The starting design is a nanobody set against an EF-hand domain-containing protein from Pseudomonadota.

Target: MKTYEGKRSIDGLLVTVDGRPLPEHYEVKQFTSWGFEWTYEGTSPQQLALAILYDHLGDKERAIRLSEPFMKKIVADMDNDWTLTAEEIDAALREIGRK

Starting design: QVQLQESGGGLVQAGGSLRLSCAASGSISNILLMGWYRQAPGKEREFVATITSSGRTFYADSVKGRFTISRDNAKNTVYLQMNSLKPEDTAVYYCAVVQFDYEDGGSDTYYWGQGTQVTVSS

Numbering runs sequentially along each chain, without an antibody scheme. The binder's CDR3 lies across target Trp34, Glu37 and Thr43, with its Asp108 hydrogen bonding around target Tyr40 to Ser44. CDR1 rests on target Tyr40, while CDR2 and the framework reach target Thr39 and Asn80. All structures and effects on binding come from computer modelling, with nothing measured.

## Round 1

What happens with F58A in CDR2 and S107Q in CDR3?

Prediction: Binding is weaker, with no reliable pose. Alanine lacks the ring that lies against target Thr39, Asp79 and Asn80, though the longer glutamine near target Thr32 may also contribute.

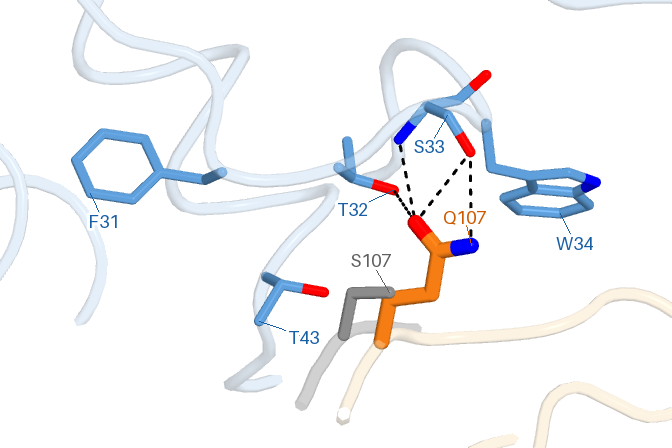
S107Q near target Thr32, with the old side chain gray, the new one orange and target residues blue. These views use one predicted model apiece and draw its polar contacts as dashes; the description keeps to bonds found in a majority of the models.

## Round 2

How do L32N in CDR1 and T109D in CDR3 fare?

Prediction: The pair underperforms in silico and cannot be placed confidently. The original residues touch target Tyr40 and Trp34, rings that may suit these more polar replacements poorly.

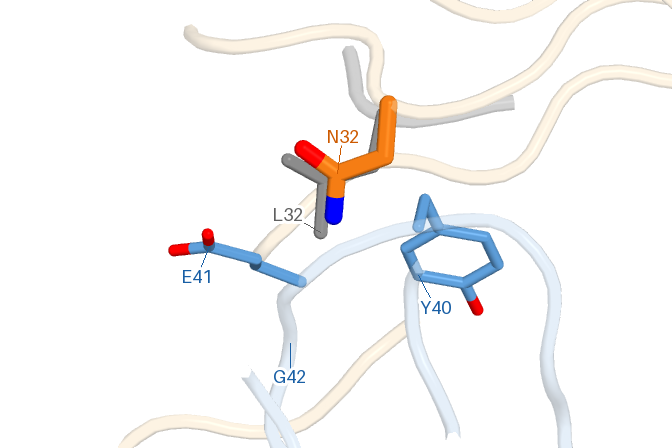
L32N beside target Tyr40.

## Round 3

What about T52V in CDR2 with Y110E in CDR3?

Prediction: The edits are unfavorable, and the pose is uncertain. Thr52 only grazes target Thr39, but Tyr110 hydrogen bonds to target Glu37, which could repel a glutamate.

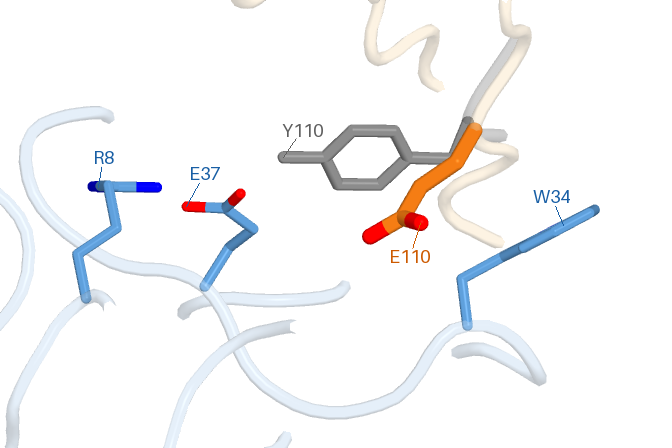
Y110E near target Trp34 and Glu37, overlaid on the earlier pose.

## Round 4

How does CDR3 respond to T109Q and Y110R?

Prediction: Binding is much stronger, and both edits carry forward. Arg110 keeps contact with target Trp34 but gives up tyrosine's hydrogen bond to target Glu37, while Gln109 only brushes the target. Binder Val98 now meets Trp34, and binder Arg45 gains a backbone bond to target Asp11. Arginine's charge may suit this acidic neighborhood, but neither edit is tested alone.

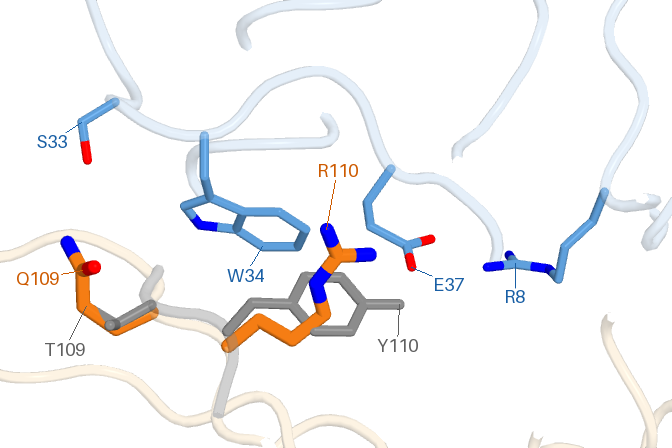
Y110R and T109Q near target Ser33, Trp34 and Glu37.

## Round 5

What follows from T52N in CDR2 with F100Y and S107W in CDR3?

Prediction: The trio outperforms the best design so far in silico and is kept. Where serine hardly reached, Trp107 spreads over target Gln30 to Ser33 and Thr43. Asn52 hydrogen bonds to the backbone of target Thr39, while Tyr100, like phenylalanine, merely grazes Thr43. Binder Arg56 trades its earlier backbone bonds for a salt bridge with target Asp77, and binder Gln109 bonds to Ser33. Added packing and polar pairing plausibly share the credit.

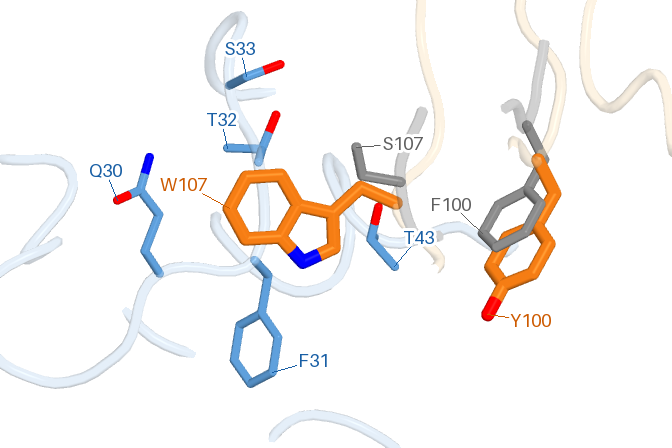
S107W and F100Y near target Gln30 to Ser33 and Thr43.

## Round 6

Do L32K in CDR1 and F58L in CDR2 help or harm?

Prediction: They are very harmful. Lys32 still meets target Tyr40, and Leu58 touches target Asp79 and Asn80 as well as Thr39. Despite new salt bridges elsewhere, binder Asp108 loses hydrogen bonds to target Trp34 and Ser44, which may matter more.

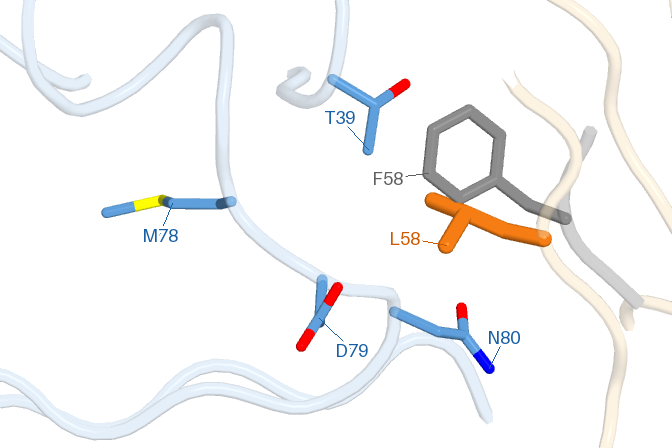
F58L among target Thr39, Asp79 and Asn80.

## Round 7

What if L32R, R56L and D108N alter all three loops?

Prediction: Binding is far weaker, without a dependable pose. Leucine cannot form Arg56's salt bridge to target Asp77. Asparagine removes the charge from Asp108, which accepts hydrogen bonds around target Thr43 and Ser44. Either loss could be responsible, as could arginine beside target Tyr40.

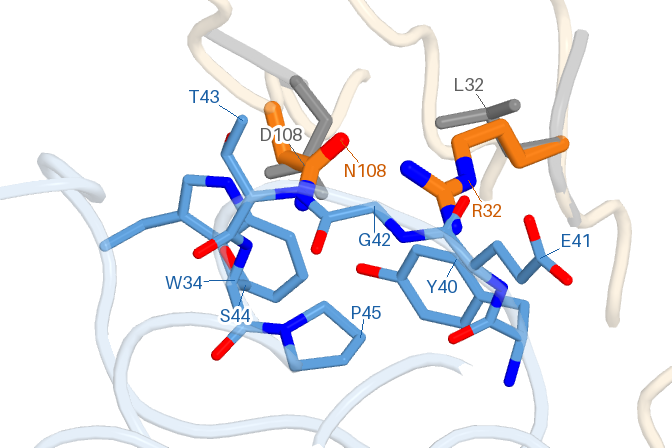
D108N and L32R near target Tyr40 to Ser44, overlaid on the earlier pose.

## Round 8

How do the CDR3 edits W107F and R110W compare?

Prediction: They underperform badly in silico. The smaller Phe107 no longer covers target Gln30 or Thr43. Trp110 lies against target Trp34 and Glu37, but binder Val98 and Asp108 lose their hold on Trp34, suggesting that the bulky ring disturbs its neighbors.

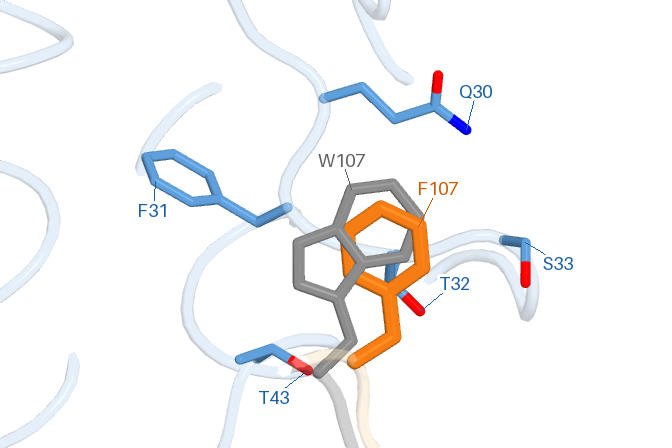
W107F against target Phe31, Thr32 and Ser33.

## Round 9

What comes of F58N in CDR2 with Q99D and W107T in CDR3?

Prediction: The set is strongly deleterious. Thr107 retains only target Thr43 from tryptophan's broad footprint, a likely cost. Asn58 leaves target Thr39 for a bond to the backbone of target Asn80, and binder Arg56 loses its salt bridge. Position 99 makes no lasting contact either way.

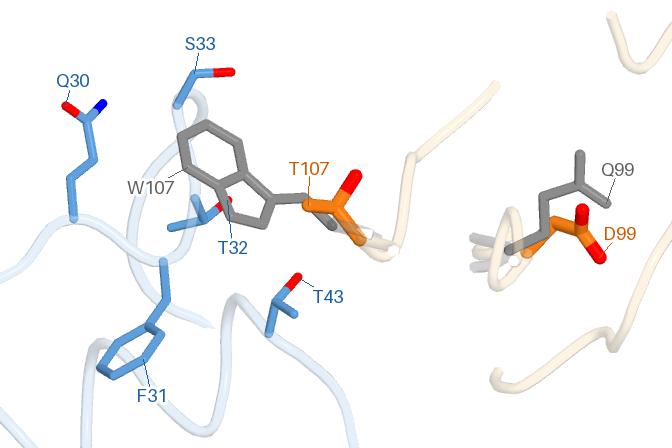
W107T and Q99D, with target Gln30 to Ser33 and Thr43.

## Round 10

How do R56K and Y59W in CDR2 fare alongside D108Y in CDR3?

Prediction: Binding is much weaker, and no trustworthy pose emerges. Lysine keeps the charge facing target Asp77, and residue 59 binds target Asn80 through its backbone. That makes tyrosine the likeliest problem, since it is too bulky to mimic Asp108's compact hydrogen bonding.

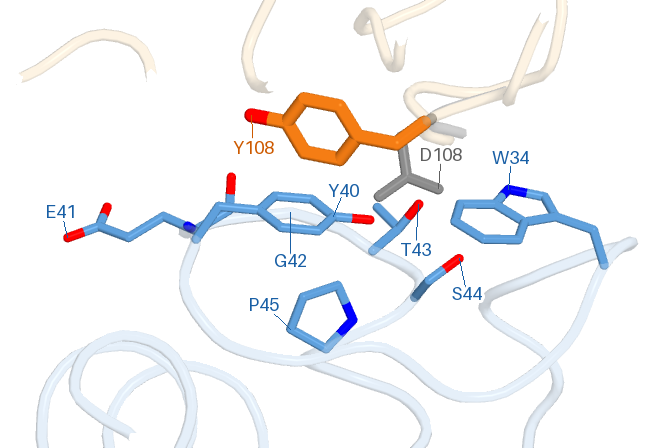
D108Y near target Trp34, Thr43 and Ser44, overlaid on the earlier pose.

## Round 11

And L32I in CDR1, Y59L in CDR2 and D108G in CDR3?

Prediction: These are highly unfavorable, leaving the placement unresolved. Isoleucine is a modest change beside target Tyr40, and leucine retains the backbone at 59. Glycine removes all of Asp108's side-chain bonds, probably the greater loss.

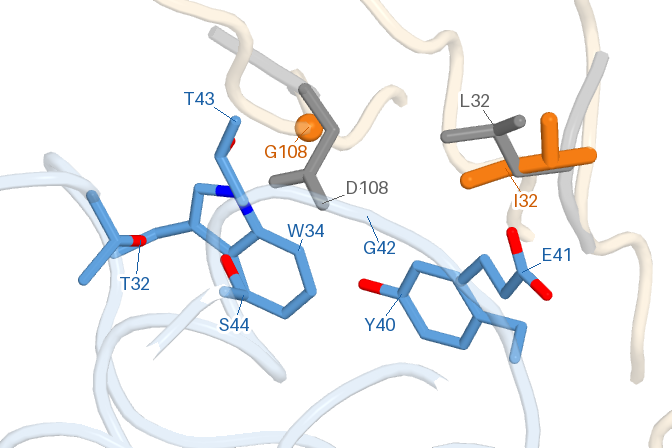
D108G and L32I near target Tyr40 to Ser44, overlaid on the earlier pose.

## Round 12

What do R56Y in CDR2 and V98I in CDR3 do?

Prediction: They are very harmful to binding. Ile98 adds target Glu37 to valine's contacts with target Trp34 and Tyr40, but Tyr56 finds no steady partner. The missing charge pair with target Asp77 is a reasonable explanation.

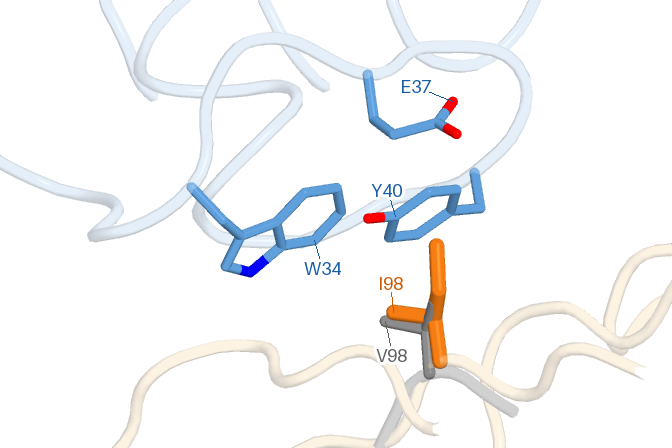
V98I among target Trp34, Glu37 and Tyr40.

## Round 13

Where do L32V in CDR1 and Y100K in CDR3 lead?

Prediction: Binding is weaker. Val32 stays on target Tyr40, and Lys100 skims target Glu41 instead of Thr43, forming no salt bridge. Binder Asp108 loses its bonds to target Trp34 and Tyr40, perhaps because the loop shifts.

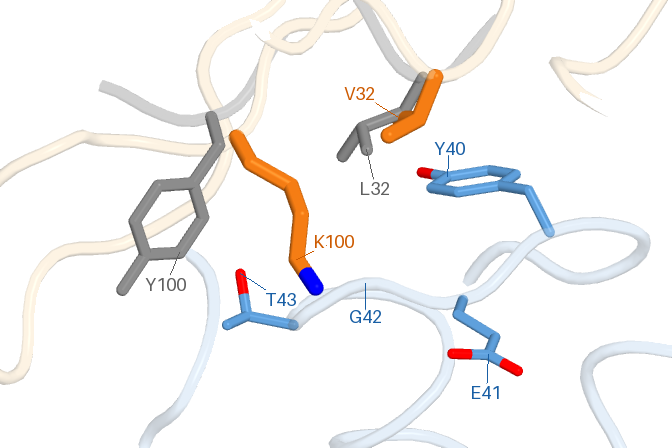
L32V and Y100K near target Tyr40 to Thr43.

## Round 14

What is the effect of L32N in CDR1 with F58I in CDR2?

Prediction: The variant underperforms severely in silico, and its pose is unreliable. Asparagine offers target Tyr40 less nonpolar surface than leucine, and branched isoleucine may fit target Thr39 less well than a flat ring.

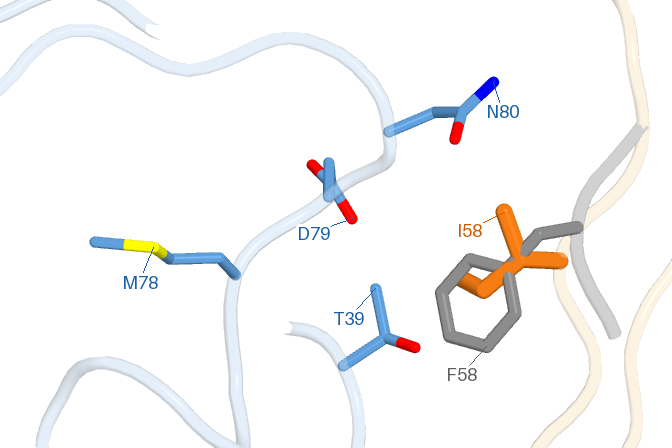
F58I near target Thr39 and Asn80.

## Round 15

How does CDR2 take N52S and R56F?

Prediction: The pair is strongly deleterious and yields no firm pose. Serine may be too short for Asn52's bond to the backbone of target Thr39, and phenylalanine has no charge to offer target Asp77.

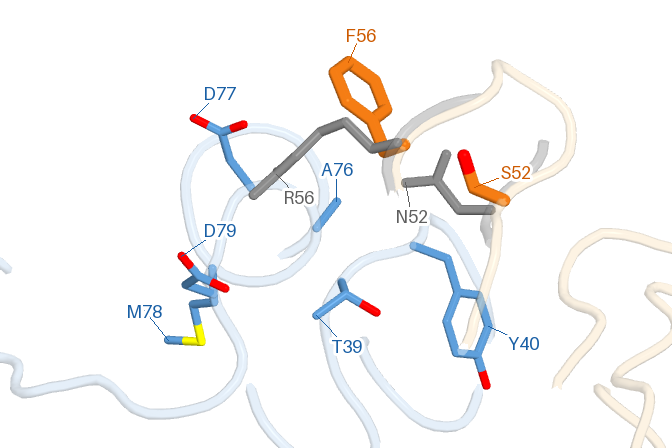
R56F and N52S near target Asp77 and Thr39, overlaid on the earlier pose.

## Round 16

What happens when CDR3 takes Q109N and returns to tyrosine with R110Y?

Prediction: Binding is far weaker. Tyr110 regains its hydrogen bond to target Glu37, but the shorter Asn109 loses glutamine's bond to target Ser33. Binder Val98 slips off target Trp34 and binder Asp108 sheds bonds, echoing round 8 and hinting that aromatics at 110 unsettle this patch.

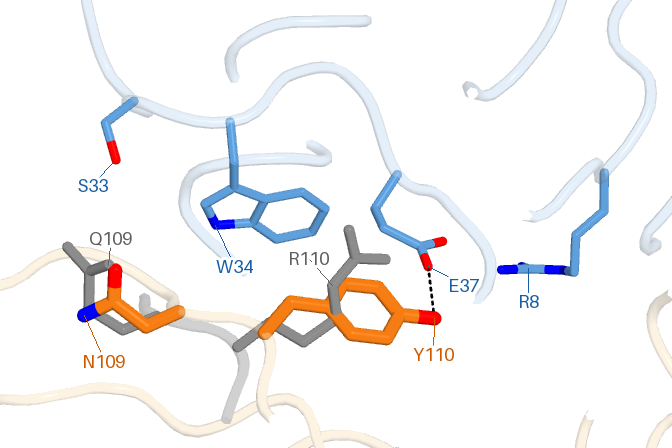
R110Y and Q109N near target Ser33, Trp34 and Glu37.

## Round 17

What about L33Y in CDR1, F58L in CDR2 and G106Y in CDR3?

Prediction: The combination is very unfavorable, with no convincing placement. The tyrosines could crowd target Tyr40 and Thr43, where leucine and glycine sit, and position 58 again loses its ring. These effects cannot be separated.

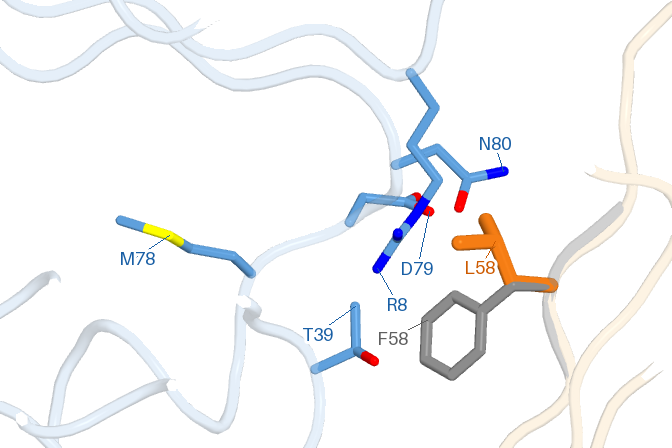
F58L near target Thr39 and Asn80, overlaid on the earlier pose.

## Round 18

How does R56Y in CDR2 fare when paired with Q109S in CDR3?

Prediction: Binding is much weaker, and the pose is in doubt. Tyrosine again cannot form the salt bridge to target Asp77, and serine may fall short of target Ser33.

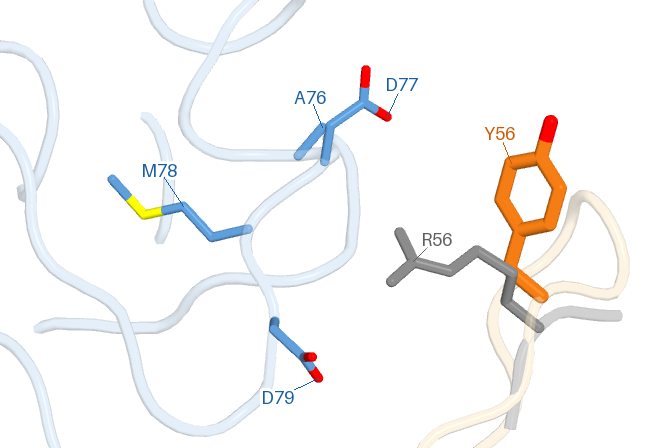
R56Y near target Asp77 and Asp79.

## Round 19

What results from L32V in CDR1 with Y59H in CDR2?

Prediction: The edits are beneficial and are kept. Val32 remains on target Tyr40, and His59 preserves the backbone bond to target Asn80. Binder Tyr100 settles onto target Gly42 and Thr43, while binder Gln109 loses its bond to target Ser33. These small changes do not fully explain the gain. Since L32V also appears in round 13, its accompanying edit seems to matter.

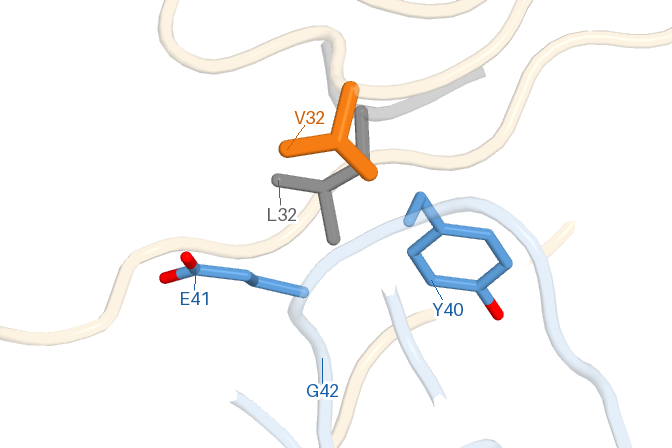
L32V beside target Tyr40.

## The resulting design

The best design overall is that of round 19, carrying L32V, T52N, Y59H, F100Y, S107W, T109Q and Y110R. Its modelled interface is confident, and its predicted binding is much stronger than at the start.

Final design: QVQLQESGGGLVQAGGSLRLSCAASGSISNIVLMGWYRQAPGKEREFVATINSSGRTFHADSVKGRFTISRDNAKNTVYLQMNSLKPEDTAVYYCAVVQYDYEDGGWDQRYWGQGTQVTVSS

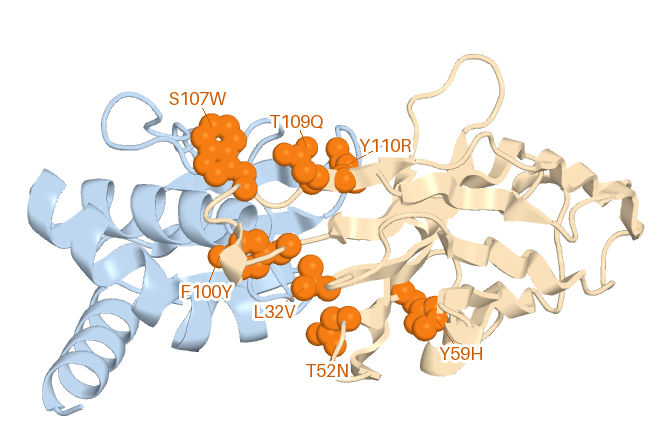
The final complex, with the target pale blue, the binder pale orange and side chains that differ from the start as orange spheres.

## What this target wants

The predictions favor a compact aspartate at binder position 108, hydrogen bonding to target Trp34, Tyr40, Thr43 and Ser44, and arginine at 56, pairing with target Asp77 and Asp79. They favor tryptophan at 107 to cover target Gln30 to Ser33, and tyrosine at 100 over target Gly42 and Thr43. Aliphatic residues at 32, 33 and 98 suit target Tyr40, while Val98 and Arg110 rest on target Trp34. Target Thr39 takes a phenyl ring from 58 and an asparagine's hydrogen bond from 52, and the backbone at 59 holds target Asn80.

The predictions disfavor replacing binder Asp108, Arg56 or Phe58, shrinking Trp107, putting polar or charged residues at 32, and exchanging Arg110 for an aromatic or acidic residue. Binder Asp61 remains close to the like-charged target Asp81, a possible liability left untested. Because edits always come in groups, each single-position preference is an inference.